# Side-chain swaps in a minibinder against a Sphingopyxis cupin domain

This site asks a small protein to satisfy several kinds of chemistry at once: exposed backbone that can form hydrogen bonds, acidic and basic side chains lying close together, and a cluster of aliphatic and aromatic groups. The target is the (S)-ureidoglycine aminohydrolase cupin domain-containing protein from Sphingopyxis, possibly a single domain of it. All structures and binding effects here are computed, not measured.

Target sequence: MVGKAIVAVPNAPKEGKMDTNRTTAPHKLVPLDPAVAIDGLHPLPDPEGAVVQGGARSFYRSADGQIDVGVWQGSAGRVAIAAYPSDELWHIVSGKVYFVSETGEAQSFGAGDCFVLPKGYSGTAEFSDNFRKVYAMSPALGTV

Starting minibinder, 63 residues: MESEAEELYRRIRRRLKGAPKIEIFEIVDFGDVVIVYFRFEDNPEPEYRVYYDRDEDKFRLIL

The predicted pose of the binder on its target:
């Protein structure tokens, strides 16, 4: 079944689609700015009450919602990850992150590293100061 | 009677005690799961997201 739905957002005035212009595949590449300013962050909406701050600037979201690509900035601290809900490519722009899986595997990554945080991963992540990544995430739901 | 979007707003707000008001600006609904995108009204440029698992009635952290 379709892996995407757009639900009316509070205060959204109306549909933003133009039926007559649904003819085209994209003809323009989408640049990302890994150095985009991301300031004045709030704590993550963490059900476990973590105080790590984090926020994103998305540069591309596909119409079907299967892909979100952008830049994320986080504060130093530790968060718990419980069955991560999406496959997500991480390319670290600055800072470091230290993971310990629920079975005890420890992995560290720093600026210039790329890796995938896979759907279903559980463990902890500890961020250094000034942590920043370029990310591409897919909820791994619905059909392709 | 409260819509699902109003219910999600209220539940997210409860997790963010003491924080400024939020605006949900996009909801992506995959049936079993929902991604809720929001921003804070006092500083709206950073974007935030949370994953809602309908089957388990749980919010999950996205980094």
């Amino acid at each position: 079944m379709v892996g995407k739905a757009i639900v009316a957002v509070p205060n959204a005035p109306k549909e933003g689609k133009m039926d007559t212009n649904r003819t085209t595949a994209p003809h323009k590449l989408v640049p990302l700015d890994p150095a985009v300013a991301i300031d004045g962050l709030h704590p993550l909406p963490d059900p476990e009450g973590a105080v790590v701050q984090g926020g994103a600037r998305s540069f591309y979201r596909s119409a079907d919602g299967q892909i979100d690509v952008g830049v994320w900035q986080g504060s130093a601290g530790r968060v718990a990850i419980a069955a991560y809900p999406s496959d997500e490519l991480w390319h670290i722009v600055s800072g470091k992150v230290y993971f310990v899986s629920e079975t005890g595997e420890a992995q560290s990554f720093g600026a210039g590293d790329c890796f995938v945080l896979p759907k279903g991963y559980s463990g902890t992540a500890e961020f250094s100061d000034n942590f920043r990544k370029v990310y591409a995430m897919s909820p791994a739901l619905g059909t392709v | 009677m409260e819509s699902e979007a109003e219910e999600l707003y209220r539940r997210i707000r409860r997790r963010l005690k003491g924080a400024p008001k939020i605006e949900i600006f996009e909801i992506v609904d995959f049936g079993d799961v929902v991604i809720v995108y929001f921003r804070f009204e006092d500083n709206p440029e950073p974007e935030y997201r949370v994953y809602y698992d309908r089957d388990e009635d749980k919010f999950r952290l996205i980094l």

In the starting model, the binder's third strand pairs with target backbone at Ala56, the preceding loop lies by target Ile38 and His42, and the tail reaches the nonpolar cluster. Every swap is in the binder, and each step is compared with the parent, the best design so far.

## Step 1: Gln46 and Tyr49

Glutamine in place of Pro46, with tyrosine in place of Arg49, likely makes a far looser binder than the parent. Gln46 gains hydrogen bonds to target backbone, but Tyr49 loses arginine's salt bridge to target Asp68 and hydrogen bond to target Tyr135, and the pose shifts. Losing arginine is a plausible cause, though it is not isolated. The parent stays.

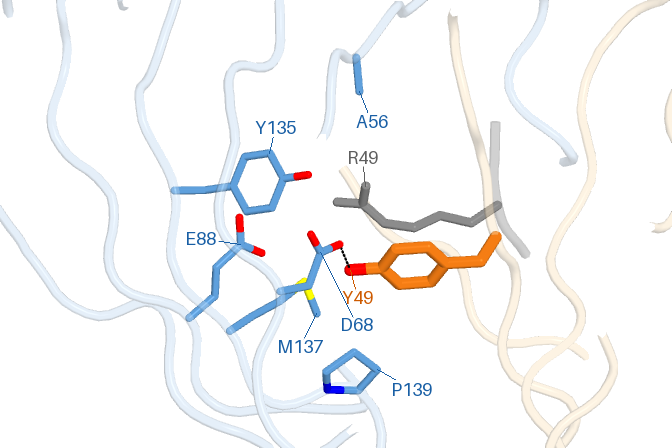
Tyrosine in place of Arg49 near target Asp68, Tyr135 and Met137, with the old side chain gray, the new one orange and target residues blue. These views use one predicted model apiece and draw its polar contacts as dashes; only those that persist from model to model count as bonds in the text.

## Step 2: Gly40

Once glycine stands in place of Phe40, the binder is predicted to bind more loosely. This second-strand ring rests against target His42. Without it, binder Pro20 and Asp42 also lose that histidine, suggesting that the ring organizes the patch. Phe40 is kept.

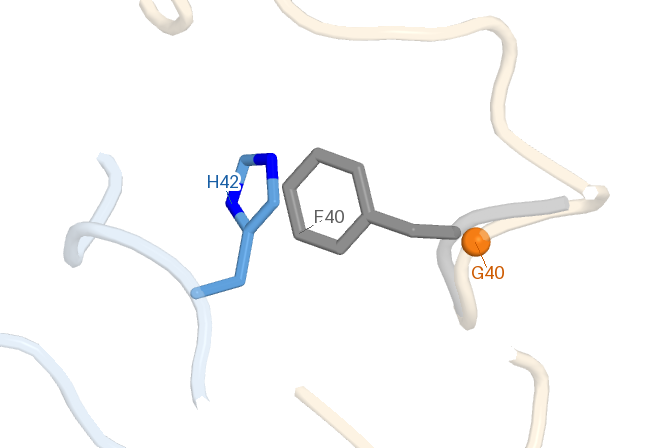
Glycine in place of Phe40, beside target His42.

## Step 3: His61 and Arg63

For histidine in place of Leu61 and arginine in place of Leu63, the computed verdict is unfavorable. The pose shifts, and His61 finds new partners around target Ala82. Terminal Arg63 hydrogen-bonds to target Tyr84 but gives up leucine's packing against target Val79, Ile81, Trp90 and Phe127, surroundings that probably suit a charge poorly. Both swaps are dropped.

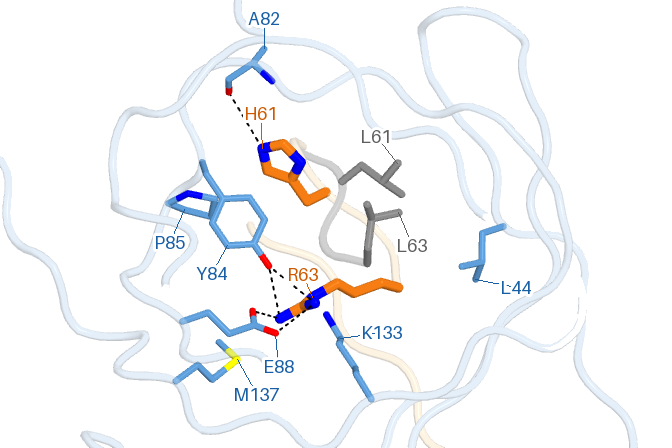
Arginine in place of Leu63 and histidine in place of Leu61 near target Ala82 and Tyr84, with the old binder laid onto the new pose.

## Step 4: Arg35, Lys37 and Asp43

Arginine in place of Ile35, lysine in place of Tyr37 and aspartate in place of Asn43 likely loosen binding. Arg35 trades packing against target Pro139 for a hydrogen bond to target Gly65. Lys37 pairs with target Asp68 but sits near positive target Arg61, while Asp43 cannot donate asparagine's hydrogen bonds to the backbone of target Asp39 and Gly40. Any could contribute, and none is kept.

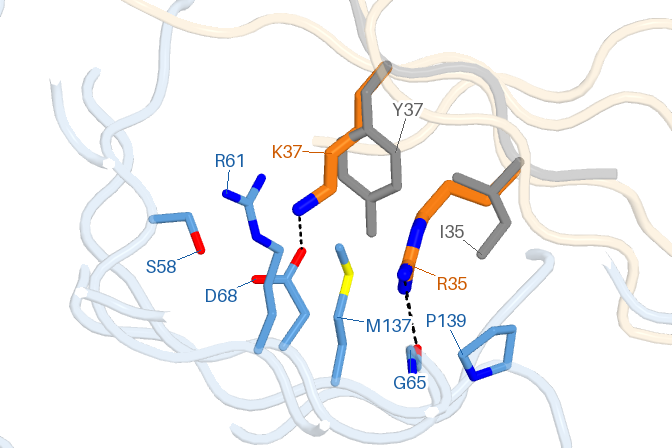
Lysine in place of Tyr37 and arginine in place of Ile35, near target Arg61, Gly65, Asp68 and Pro139.

## Step 5: Trp46

With tryptophan in place of Pro46, the modelled binder holds the target more loosely. The large ring spreads from the loop over target Val36, Ile38, Ala56 and Arg57, yet binder Arg49 loses its salt bridge to target Asp68. Bulk here may disturb the adjoining strand. The parent is unchanged.

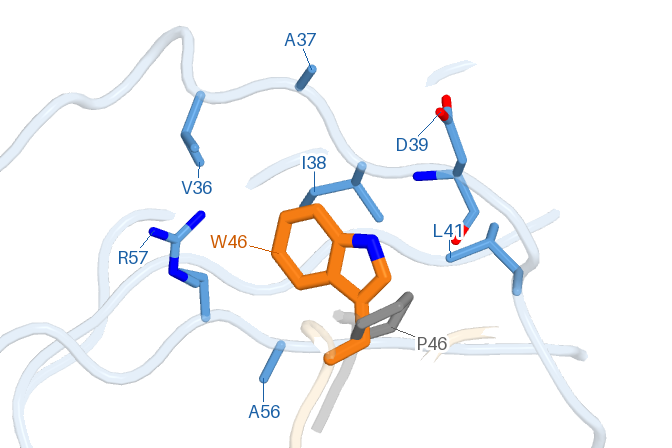
Tryptophan in place of Pro46, among target Val36, Ile38, Ala56 and Arg57.

## Step 6: Phe37, Tyr45 and Val61

For phenylalanine in place of Tyr37, tyrosine in place of Glu45 and valine in place of Leu61, the prediction is unfavorable. Each removes something: respectively, the hydroxyl's bond to target Asp68, the salt bridge to target Arg57 and the reach to target Val79. Their costs cannot be separated, and all are discarded.

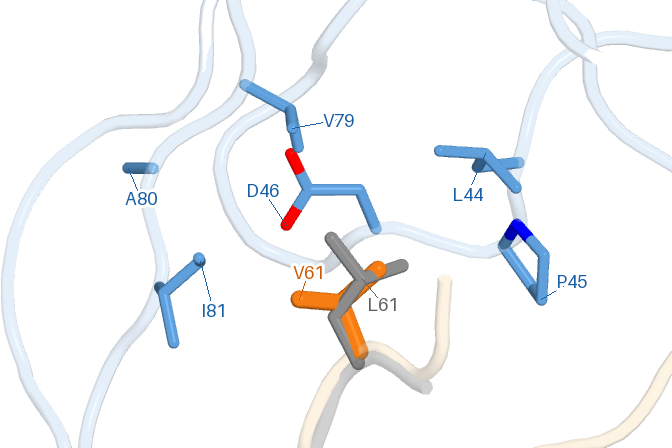
Valine in place of Leu61, near target Leu44, Asp46 and Val79.

## Step 7: Met20, Phe47 and Gln49

Methionine in place of Pro20, phenylalanine in place of Glu47 and glutamine in place of Arg49 are expected to weaken binding. Met20 only grazes target His42. Phe47 preserves the backbone pairing but loses the salt bridge to target Arg61, and neutral Gln49 lacks arginine's bonds to target Asp68 and Tyr135. The parent stands.

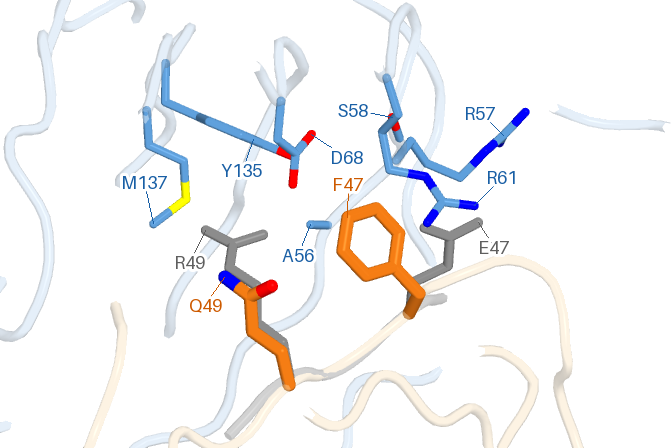
Phenylalanine in place of Glu47 and glutamine in place of Arg49, near target Ala56, Arg61, Asp68 and Tyr135.

## Step 8: Trp24, His47 and Leu49

Once it carries tryptophan in place of Ile24, histidine in place of Glu47 and leucine in place of Arg49, the binder is predicted to bind far more loosely. Ile24 has no stable target partner in the parent, whereas the other two form salt bridges. The variant cannot be placed reliably, so its contacts offer no explanation. It is set aside.

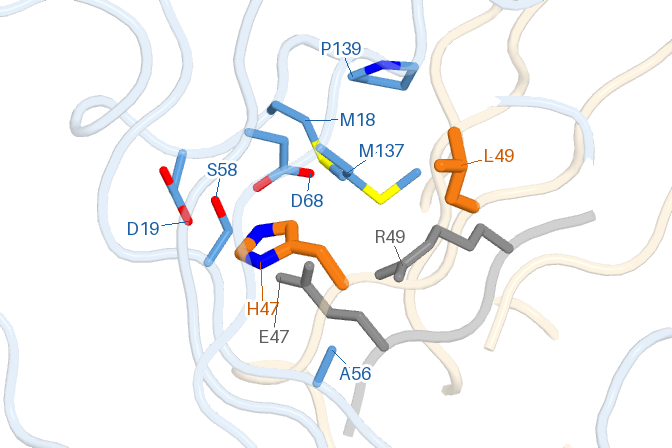
Leucine in place of Arg49 and histidine in place of Glu47, with target Ala56, Asp68 and Met137.

## Step 9: Leu25, Met62 and Gln63

Looking at leucine in place of Phe25, methionine in place of Ile62 and glutamine in place of Leu63, the computed verdict is unfavorable. Position 25 hardly meets the target. In a shifted pose, Met62 leaves target Pro85 and Met137, and Gln63 bonds to target Tyr84 without leucine's packing. As in step 3, a polar terminal side chain seems a poor match. Nothing carries forward.

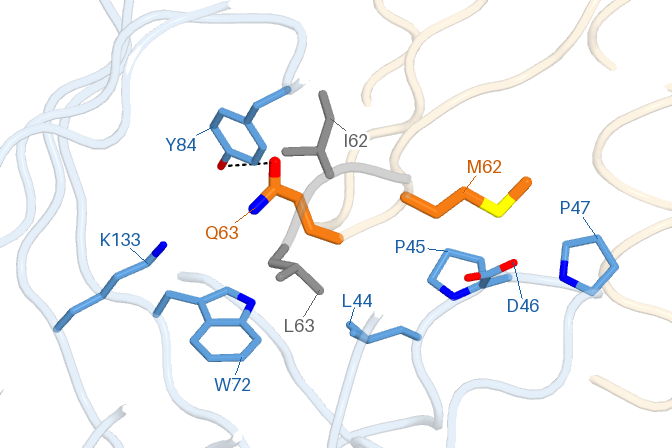
Glutamine in place of Leu63 and methionine in place of Ile62 near target Leu44, Pro45 and Tyr84, with the old binder laid onto the new pose.

## Step 10: Ala28 and Ile51

Alanine in place of Val28 and isoleucine in place of Tyr51 leave predicted binding neither tighter nor looser. Val28 only brushes the target. On the third strand, Ile51 still touches target Pro85 but loses the hydrogen bond to its backbone and the contact with target Pro139, so the hydroxyl appears dispensable. The parent is retained.

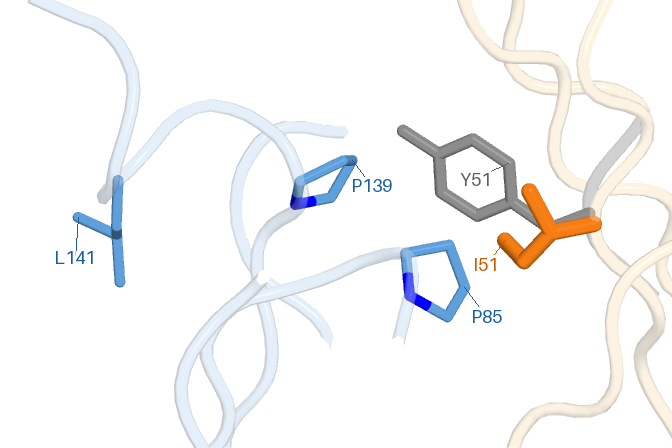
Isoleucine in place of Tyr51, by target Pro85, Pro139 and Leu141.

## Step 11: Asp37 and Gln48

With aspartate in place of Tyr37 and glutamine in place of Tyr48, the modelled binder binds more loosely. Asp37 pairs with target Arg61 but brings negative charge near target Asp68. Gln48 loses the ring's packing against target His42, the pose shifts, and binder Pro20 and Asp42 leave that histidine too. Neither swap is kept.

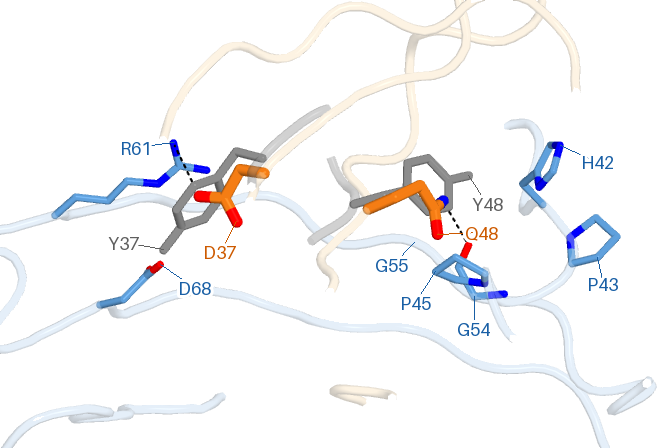
Glutamine in place of Tyr48 and aspartate in place of Tyr37, near target His42, Gly54, Arg61 and Asp68.

## Step 12: Tyr25, Met46 and Asp47

For tyrosine in place of Phe25, methionine in place of Pro46 and aspartate in place of Glu47, the predicted verdict is unfavorable. Tyr25 remains peripheral, and the shorter Asp47 meets target Ser58 instead of Arg61. Met46 leans on target Arg57, which loses its salt bridge with binder Glu45. A long side chain at 46 may again be costly. The parent stays.

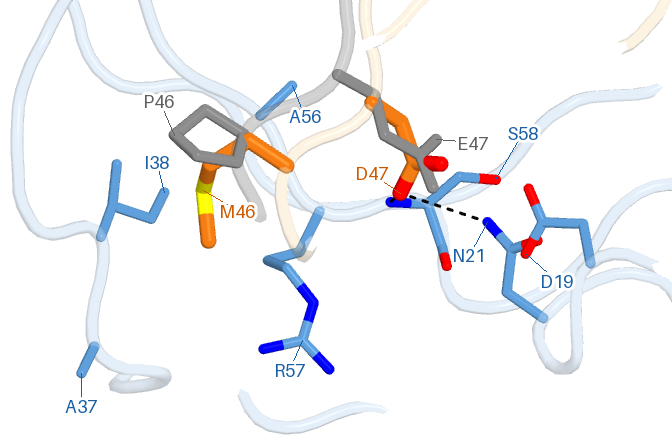
Aspartate in place of Glu47 and methionine in place of Pro46, near target Ile38, Arg57 and Ser58.

## Step 13: Tyr38

Tyrosine in place of Phe38 is predicted to make a tighter binder. This second-strand ring itself has less contact with target Pro45, while binder Arg15 and Leu61 settle against that proline. The benefit may be indirect, as the contacts show no role for the hydroxyl. This variant becomes the parent.

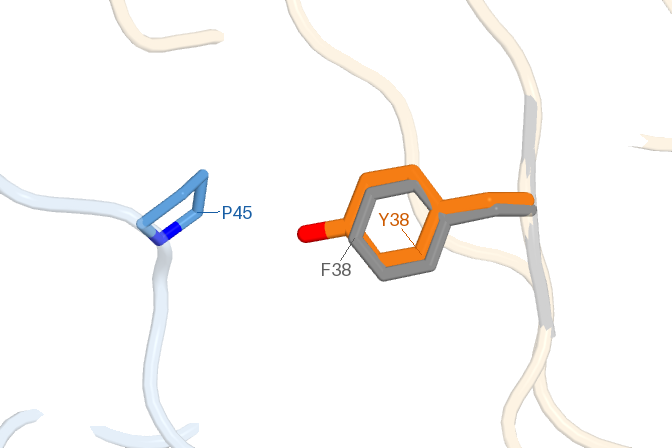
Tyrosine in place of Phe38, beside target Pro45.

## Step 14: Val46 and His48

Once valine is in place of Pro46 and histidine in place of Tyr48, the modelled binder holds more tightly. Compact Val46 fits against target Ile38 and Gly55, His48 keeps a ring on target His42, and binder Glu45 gains a backbone hydrogen bond to target Arg57. Valine's preference for extended backbone may help, though neither swap is tested alone. Both join the parent.

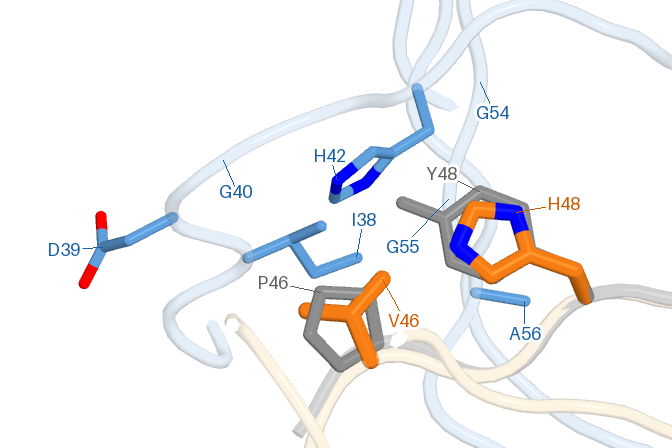
Valine in place of Pro46 and histidine in place of Tyr48, near target Ile38, His42 and Gly55.

## Step 15: Arg37, Ile51 and Val62

Looking at arginine in place of Tyr37, isoleucine in place of Tyr51 and valine in place of Ile62, the computed verdict is favorable. Arg37 turns a hydrogen bond with target Asp68 into a salt bridge and, unlike lysine in step 4, still packs against target Arg61 despite their like charges. The smaller residues cover less surface, Ile51 keeping target Pro85 and Pro139, and Val62 keeping target Met137. Arginine is a plausible but unproven source of the gain. All three carry forward.

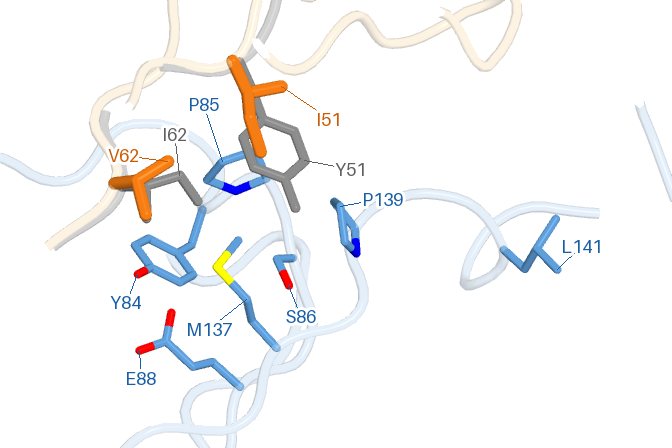
Valine in place of Ile62 and isoleucine in place of Tyr51, near target Pro85, Met137 and Pro139.

## Step 16: Asp23 and Gly47

Aspartate in place of Glu23 and glycine in place of Glu47 are expected to leave binding about the same. Position 23 has no lasting target contact either way. Gly47 keeps the backbone bond to target Ala56 while shedding both the attraction to target Arg61 and the like-charge approach to target Asp68, which may cancel. The parent is unchanged.

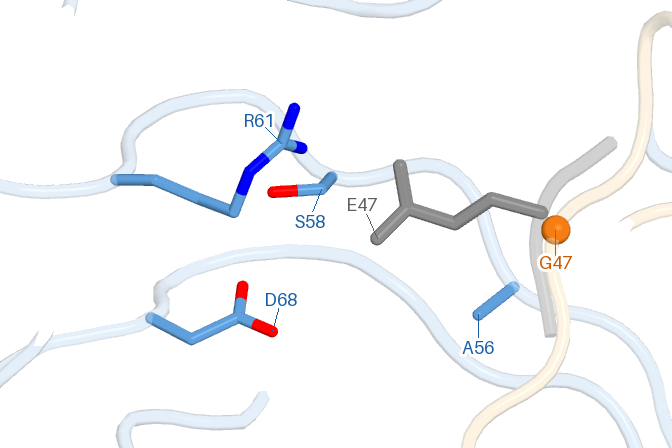
Glycine in place of Glu47, near target Ala56, Arg61 and Asp68.

## Step 17: Asp26, Met35 and Trp63

With aspartate in place of Glu26, methionine in place of Ile35 and tryptophan in place of Leu63, the binder is predicted to bind far more loosely. First-strand Asp26 no longer reaches target Ile6 or Arg61, and Met35 moves from target Pro139 to Met137. Trp63 still occupies the nonpolar cluster, but its backbone bond to target Tyr84 is gone and the pose shifts. Crowding and the lost Arg61 salt bridge are both possible causes. The swaps are dropped.

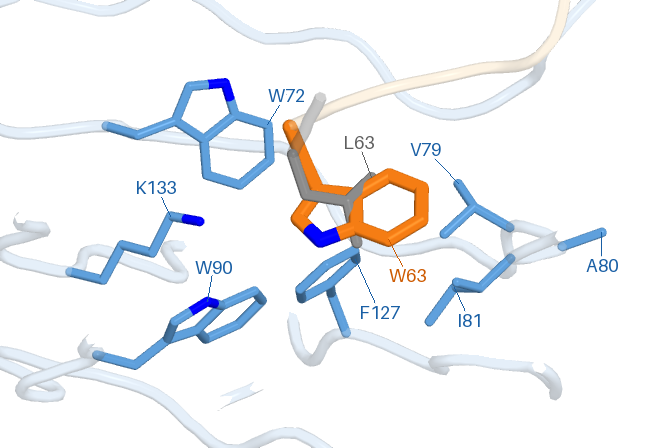
Tryptophan in place of Leu63, among target Trp72, Val79, Ile81, Trp90 and Phe127.

## The resulting design and what the target wants

The best design comes from step 15 and is predicted to bind far better than the start. It carries Arg37, Tyr38, Val46, His48, Ile51 and Val62.

Final sequence: MESEAEELYRRIRRRLKGAPKIEIFEIVDFGDVVIVRYRFEDNPEVEHRVIYDRDEDKFRLVL

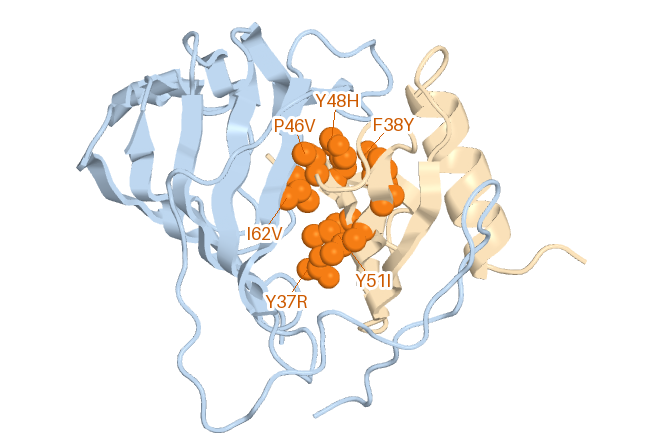
The final complex, with the target pale blue, the binder pale orange and side chains that differ from the start as orange spheres.

The predictions favor aromatic rings around target His42 and Pro45. Single swaps support binder Phe40 and Tyr38, and a ring at 48 also seems useful. At binder position 46 they favor a compact residue such as valine: tryptophan alone is harmful, and glutamine and methionine appear only in poorer designs.

The remaining preferences are inferred from combined swaps. The predictions favor leucine at binder position 63 for the nonpolar cluster, over charged, polar or much larger residues. They favor arginine at 49, facing target Asp68 and Tyr135, since every design lacking it fares worse, and arginine at 37 as another partner for Asp68. Modest nonpolar side chains suffice at 51 and 62, while at 47 the backbone pairing persists even without a side chain. They argue against stripping these packing groups or adding bulk merely to touch more of the target.